Client: The target is the A subunit of a type IIA topoisomerase from Euryarchaeota: MGSYFRGDVLLAPLCIAPGRGQKTRPVVVLATRGRSDLVVSPVSGSPPFEGPVVPLSLTDFSEGGLALSGDSYLLTTRICTIRAADVVGKKGRLSEEAIRELLP

The starting nanobody, numbered sequentially, is: QVQLQESGGGLVQPGGSLRLSCAASGSISGFNVMGWYRQAPGKQREQVATIMRRGRTHYADSVKGRFTISRDNAKNTVYLQMNSLKPEDTAVYYCNALVILGDGGTVNSWGQGTQVTVSS

Here is the predicted structure of the unmutated complex.
């Protein structure tokens, strides 16, 4: 597992929708698998249409300059596994309170 | 699995109140998020309110100040107190419960819905 941990906020290429190519998106690390894989949830500025709506606010972050210009949301229906080697960069980290609230 | 059972819907006059309940049963508890969504005829389903395991809430702008979500974790039950009801609140209300598992998987469950009708 490179240098990434549960609760980290990263930039990574993801396929968000079927039939679309990859886009670099903010993601939250939910879990690590082995040495090289991360289970992540994408973050969006728009709430998911049909839910579940899992909001993030600026107070949910303990470090980093992830510039959320308004309300943000975890897209829990699009959780996926990515390789740590594909991470573009680390943008921040959730507070310990937010981690306990949102993650196992 | 998880089964969600809504109750408390009905017909009410404008300005009235209703309290919805949703009890979760089955092999899973400790939901990270529970919430209420609604769908009016011809419209897309929309968020009404969500509540996190430790009590943090999020409301749609259209219901702020009128609706209150709460949960009882010991009973795996979520509630929606709806006050000052308006005709535009008429919809089928759906309960939702989400758990995020230790491996990053999810269990995302929906109830079958309860009708709320607000009319004079």

Consultant: Every structure and outcome here is a computed prediction, without experimental confirmation.

Client: How does M52R/R54S/R56K in the binder alter the interaction?

Consultant: The predicted interaction is enhanced, making this variant the current lead. In CDR2, Arg52 keeps methionine's packing against target Glu101 and Leu102, adding salt bridges to Asp60 and Glu101 and a hydrogen bond to Pro55's backbone. Binder Ser54 removes a positive charge near target Arg100, while binder Lys56 still pairs with target Asp60. Better charge matching plausibly explains the joint gain.

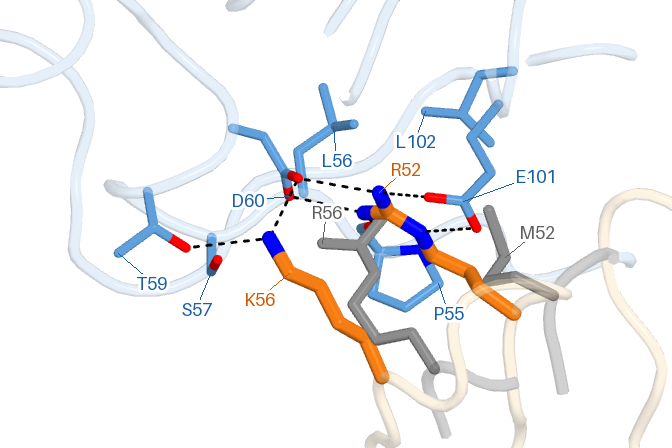
M52R/R56K beside target Asp60 and Glu101, with old side chains gray, new ones orange and target residues blue. In every panel, a dashed line is a polar contact in that particular model; the text follows the consensus of the predictions, so the two can differ.

Client: What happens to binding with S54T/L98Y/L101F?

Consultant: It is predicted to get much weaker. Binder Leu98, in CDR3, rests against target Pro52 and Thr76; tyrosine instead reaches target Val54 and Leu102's backbone, and the binder shifts. Its Thr54 keeps serine's contacts and its Phe101 finds no stable partner, so I suspect tyrosine's bulk.

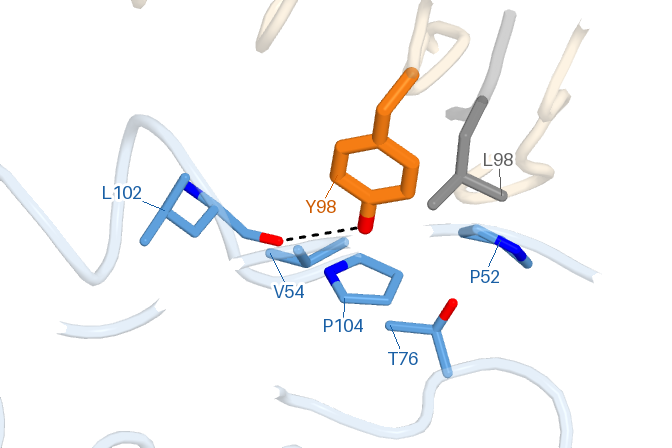
L98Y among target Pro52, Val54, Thr76 and Leu102.

Client: How does G102R/N108S compare with the current lead?

Consultant: It is predicted to outperform it, and takes its place. Binder Arg102, like the glycine before it, only grazes the target, and binder Ser108 eases away from target Pro52. Elsewhere, binder Asn32, Tyr37 and His58 gain packing, but the changed residues' own contacts don't explain the improvement.

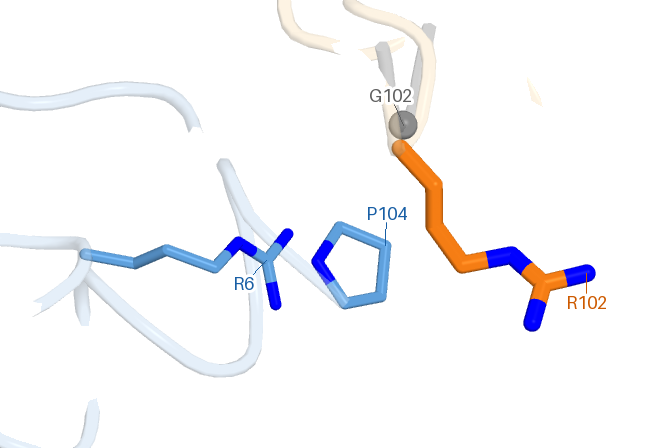
G102R near target Arg6 and Pro104.

Client: Briefly, what's the effect of R53H/S54P/N96T/I100T on binding?

Consultant: Strongly negative in the prediction, with no reliable placement of the binder. In the current lead, Arg53 and Ser54 both hydrogen-bond to target Glu101. Proline lacks a backbone amide hydrogen and could disrupt that arrangement, though the other changes may contribute.

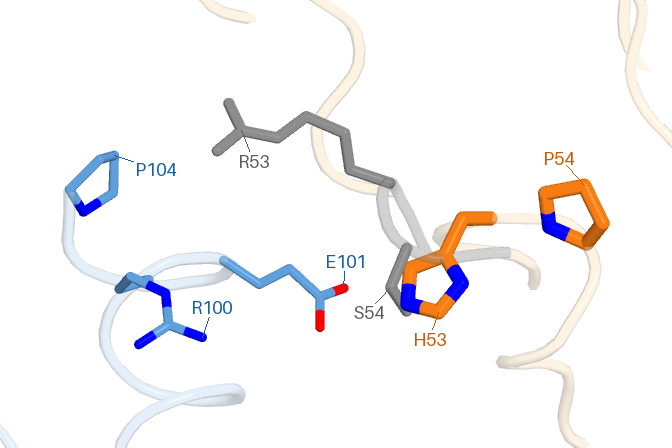
R53H/S54P laid onto the earlier pose, near target Arg100 and Glu101.

Client: Is complex formation favoured or disfavoured by T50Y/S54R/L98A/G104S?

Consultant: Heavily disfavoured, the model says. Binder Tyr50 adds hydrogen bonds to target Ser57, but the binder moves. Its Arg54 loses serine's bonds to target Glu101, and its Ala98 gives up leucine's packing against target Pro52 and Thr76. Those losses may outweigh the new bonds.

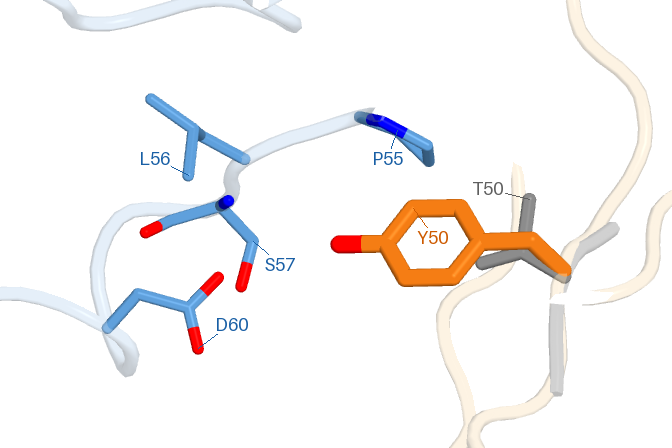
T50Y near target Pro55 and Ser57, with the old binder laid onto the new pose.

Client: Does L98Y/S108T tighten or loosen the modelled complex?

Consultant: It loosens it greatly. Binder Tyr98 retains target Pro52 and Thr76 and adds Val54 and Leu102, while binder Thr108 settles against target Pro52. Yet the pose shifts again, and binder Asn32 loses its hold on target Leu102. The larger ring seems to make its contacts at its neighbours' expense.

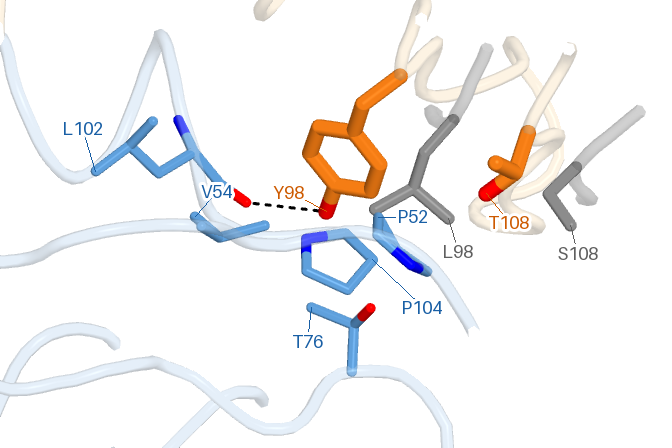
L98Y/S108T beside target Pro52, Val54, Thr76 and Leu102.

Client: How does N32P/S54N/G104L/S108Y alter the interaction?

Consultant: The predicted interaction is sharply diminished. Binder Pro32 lies against target Glu101 and Leu102 but cannot supply asparagine's hydrogen bonds to their backbones. Binder Asn54 preserves serine's contacts, Leu104 has no lasting partner, and Tyr108 meets target Pro52. No single culprit stands out.

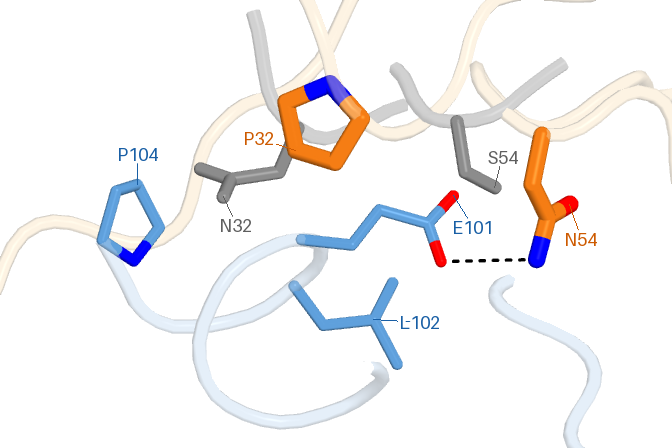
N32P/S54N beside target Glu101 and Leu102.

Client: What happens to binding with R52N/K56E?

Consultant: It is expected to get far weaker, and no dependable pose emerges. Binder Arg52 and Lys56 both pair with target Asp60 in the current lead. Removing one positive charge and reversing the other probably turns attraction into repulsion.

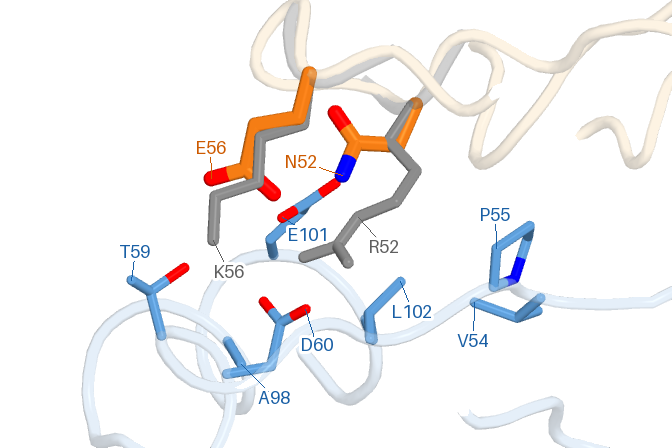
R52N/K56E laid onto the earlier pose, near target Asp60 and Glu101.

Client: How does T50S/R52L/S54T/H58E compare with the current lead?

Consultant: It is predicted to underperform badly, leaving the binder's position uncertain. Leucine cannot form binder Arg52's salt bridges. Binder His58 hydrogen-bonds to target Asp71 and Tyr73, so glutamate there would presumably face another acid.

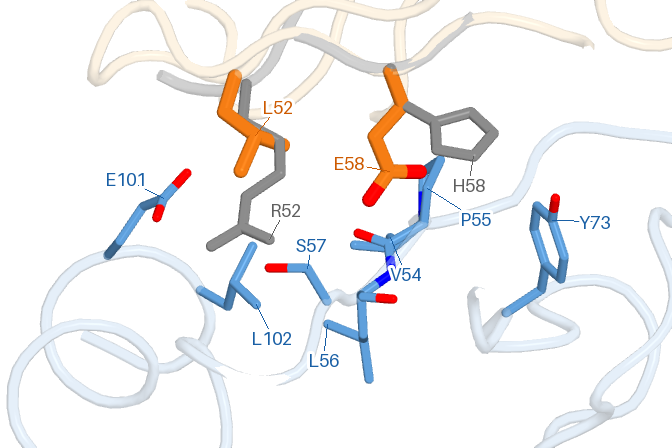
R52L/H58E laid onto the earlier pose, near target Pro55, Tyr73 and Glu101.

Client: Briefly, what's the effect of R53K/K56R/S108A?

Consultant: Very negative for predicted binding. Binder Lys53 loses arginine's hydrogen bonds to target Glu101, and binder Arg56 leaves target Thr59 and Asp60 for Glu97. Binder Ala108 does pack against target Pro52, but apparently cannot offset the disturbance in CDR2.

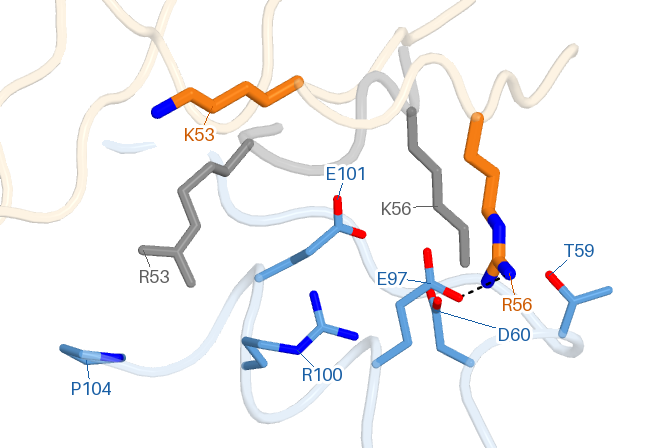
R53K/K56R near target Asp60, Glu97 and Glu101.

Client: Is complex formation favoured or disfavoured by N32Q/V33L/R53H?

Consultant: Neither; predicted formation is about the same, so the current lead stays. Binder Leu33 packs against target Val54 and Pro55, where valine made only glancing contact. Binder Gln32 and His53 each give up hydrogen bonding to target Glu101, though His53's backbone bond survives. Gains and losses may cancel.

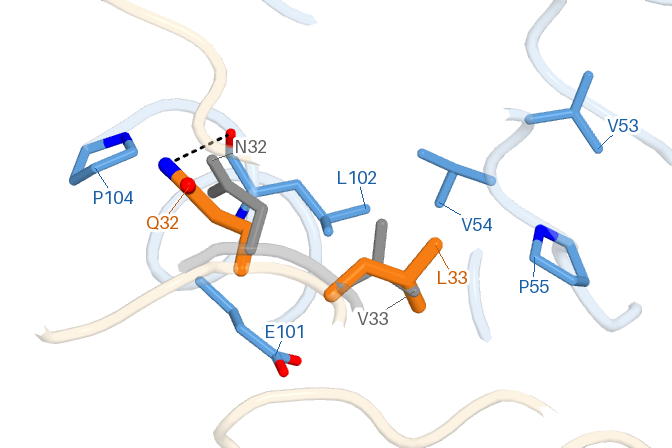
N32Q/V33L beside target Val54, Pro55 and Leu102.

Client: Does T50E/R52T/G104A tighten or loosen the modelled complex?

Consultant: It loosens it severely, with no trustworthy pose to inspect. Binder Thr50 normally sits against target Pro55. Putting an acid there while removing binder Arg52 probably suits the acidic target Asp60 and Glu101 poorly.

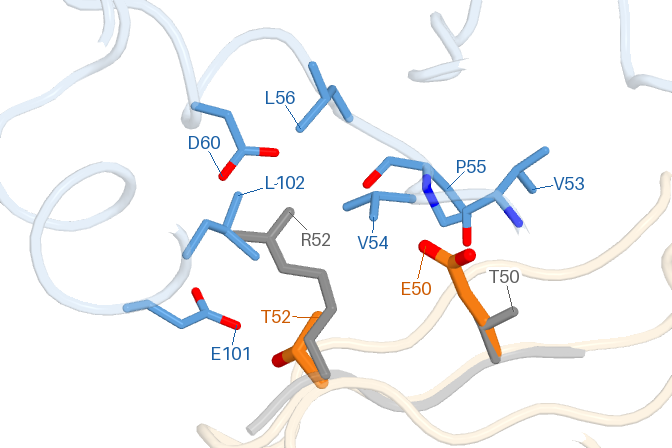
T50E/R52T laid onto the earlier pose, near target Pro55, Asp60 and Glu101.

Client: How does R52M/S54R/S108N alter the interaction?

Consultant: The computed interaction is diminished. Binder Met52 leans on target Val54, without arginine's salt bridges. Binder Arg54 pairs with target Glu97 and binder Asn108 regains target Pro52, but these seem insufficient compensation.

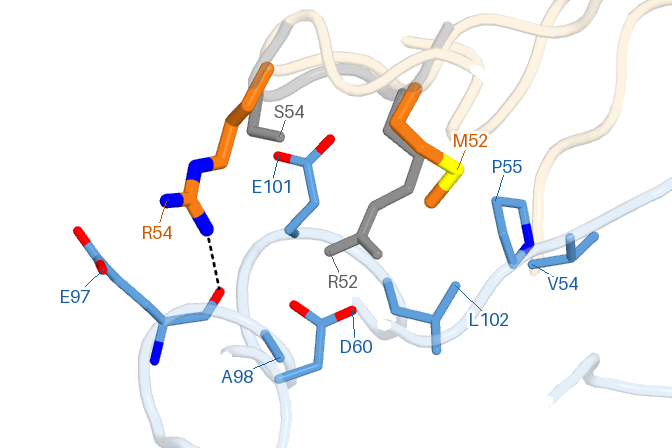
R52M/S54R near target Val54, Asp60, Glu97 and Glu101.

Client: What happens to binding with N32E/G104E?

Consultant: Predicted binding gets much weaker, and the model cannot place the binder convincingly. Glutamate's side chain cannot donate hydrogen bonds as binder Asn32's can, and would sit near target Glu101. Binder Gly104 skims target Leu30, Ala31, Val39 and Ile79, a greasy patch unlikely to welcome charge.

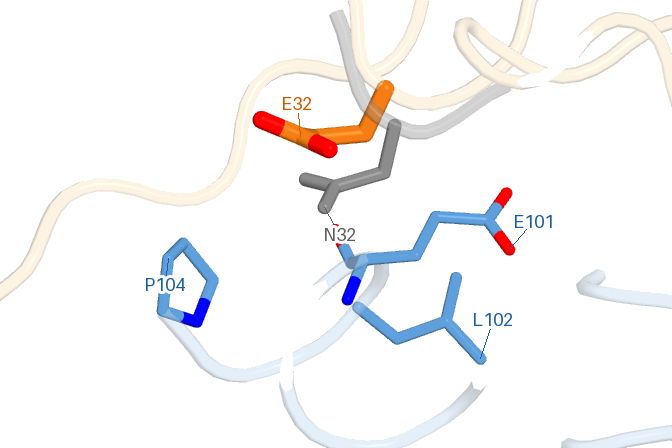
N32E laid onto the earlier pose, near target Glu101 and Leu102.

Client: How does N32G/S54T/K56R compare with the current lead?

Consultant: It is predicted to roughly match it, and isn't carried forward. Binder Gly32 loses asparagine's hydrogen bonds, suggesting they are dispensable, while binder Thr54 still bonds to target Glu101. This time binder Arg56 keeps target Thr59 and Asp60, so its partners may matter more than the choice between lysine and arginine.

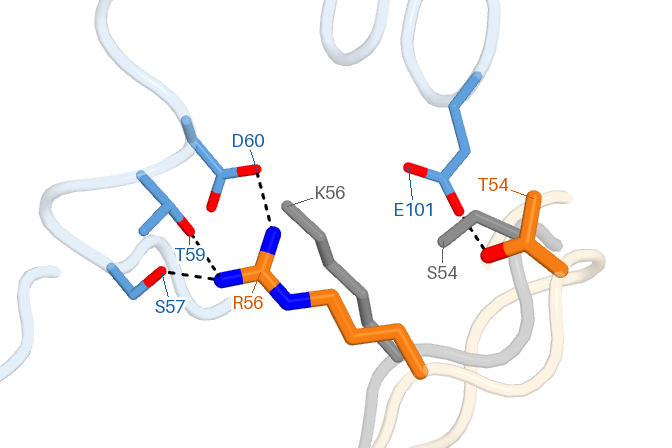
S54T/K56R beside target Thr59, Asp60 and Glu101.

Client: What's the predicted effect of N32T/M34L/R53Y/V99R?

Consultant: Positive, and it becomes the current lead. Binder Tyr53 keeps its backbone bond to target Glu101 and trades arginine's other bond for packing. Binder Thr32 stays against target Leu102 without hydrogen bonding, and binder Arg52 regains contact there. The binder's Leu34 and Arg99 have no consistent target partner. Packing may explain the gain, but no change is isolated.

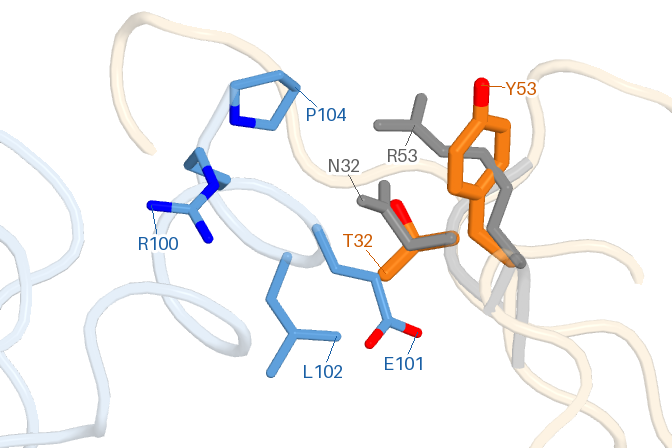
N32T/R53Y beside target Glu101 and Leu102.

Client: Which design is best overall?

Consultant: That variant, which is predicted to be far better than the start. It combines M52R/R54S/R56K, G102R/N108S and N32T/M34L/R53Y/V99R: QVQLQESGGGLVQPGGSLRLSCAASGSISGFTVLGWYRQAPGKQREQVATIRYSGKTHYADSVKGRFTISRDNAKNTVYLQMNSLKPEDTAVYYCNALRILRDGGTVSSWGQGTQVTVSS

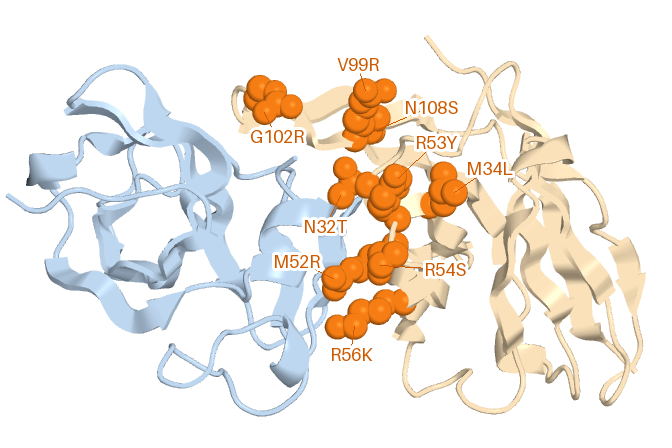
The whole final complex, with the target pale blue, the binder pale orange and side chains that differ from the start as orange spheres.

Client: What does this target want from a binder?

Consultant: The predictions favour positive charge facing target Asp60 and Glu101: arginine at binder position 52, and lysine or possibly arginine at 56. They also favour a small polar binder residue at 54 and a backbone bond from 53, both engaging target Glu101, with binder His58 meeting target Asp71 and Tyr73.

Packing matters too. Binder Leu98 fits target Pro52 and Thr76, while framework Tyr37, Gln44 and Trp110 hold the target's stretch from Phe49 to Val53.

The variants to avoid remove binder Arg52, put tyrosine or alanine at 98, introduce proline at 32 or 54, replace Gly104, or add acids at the interface. Those changes all came in combinations, so each warning is an inference.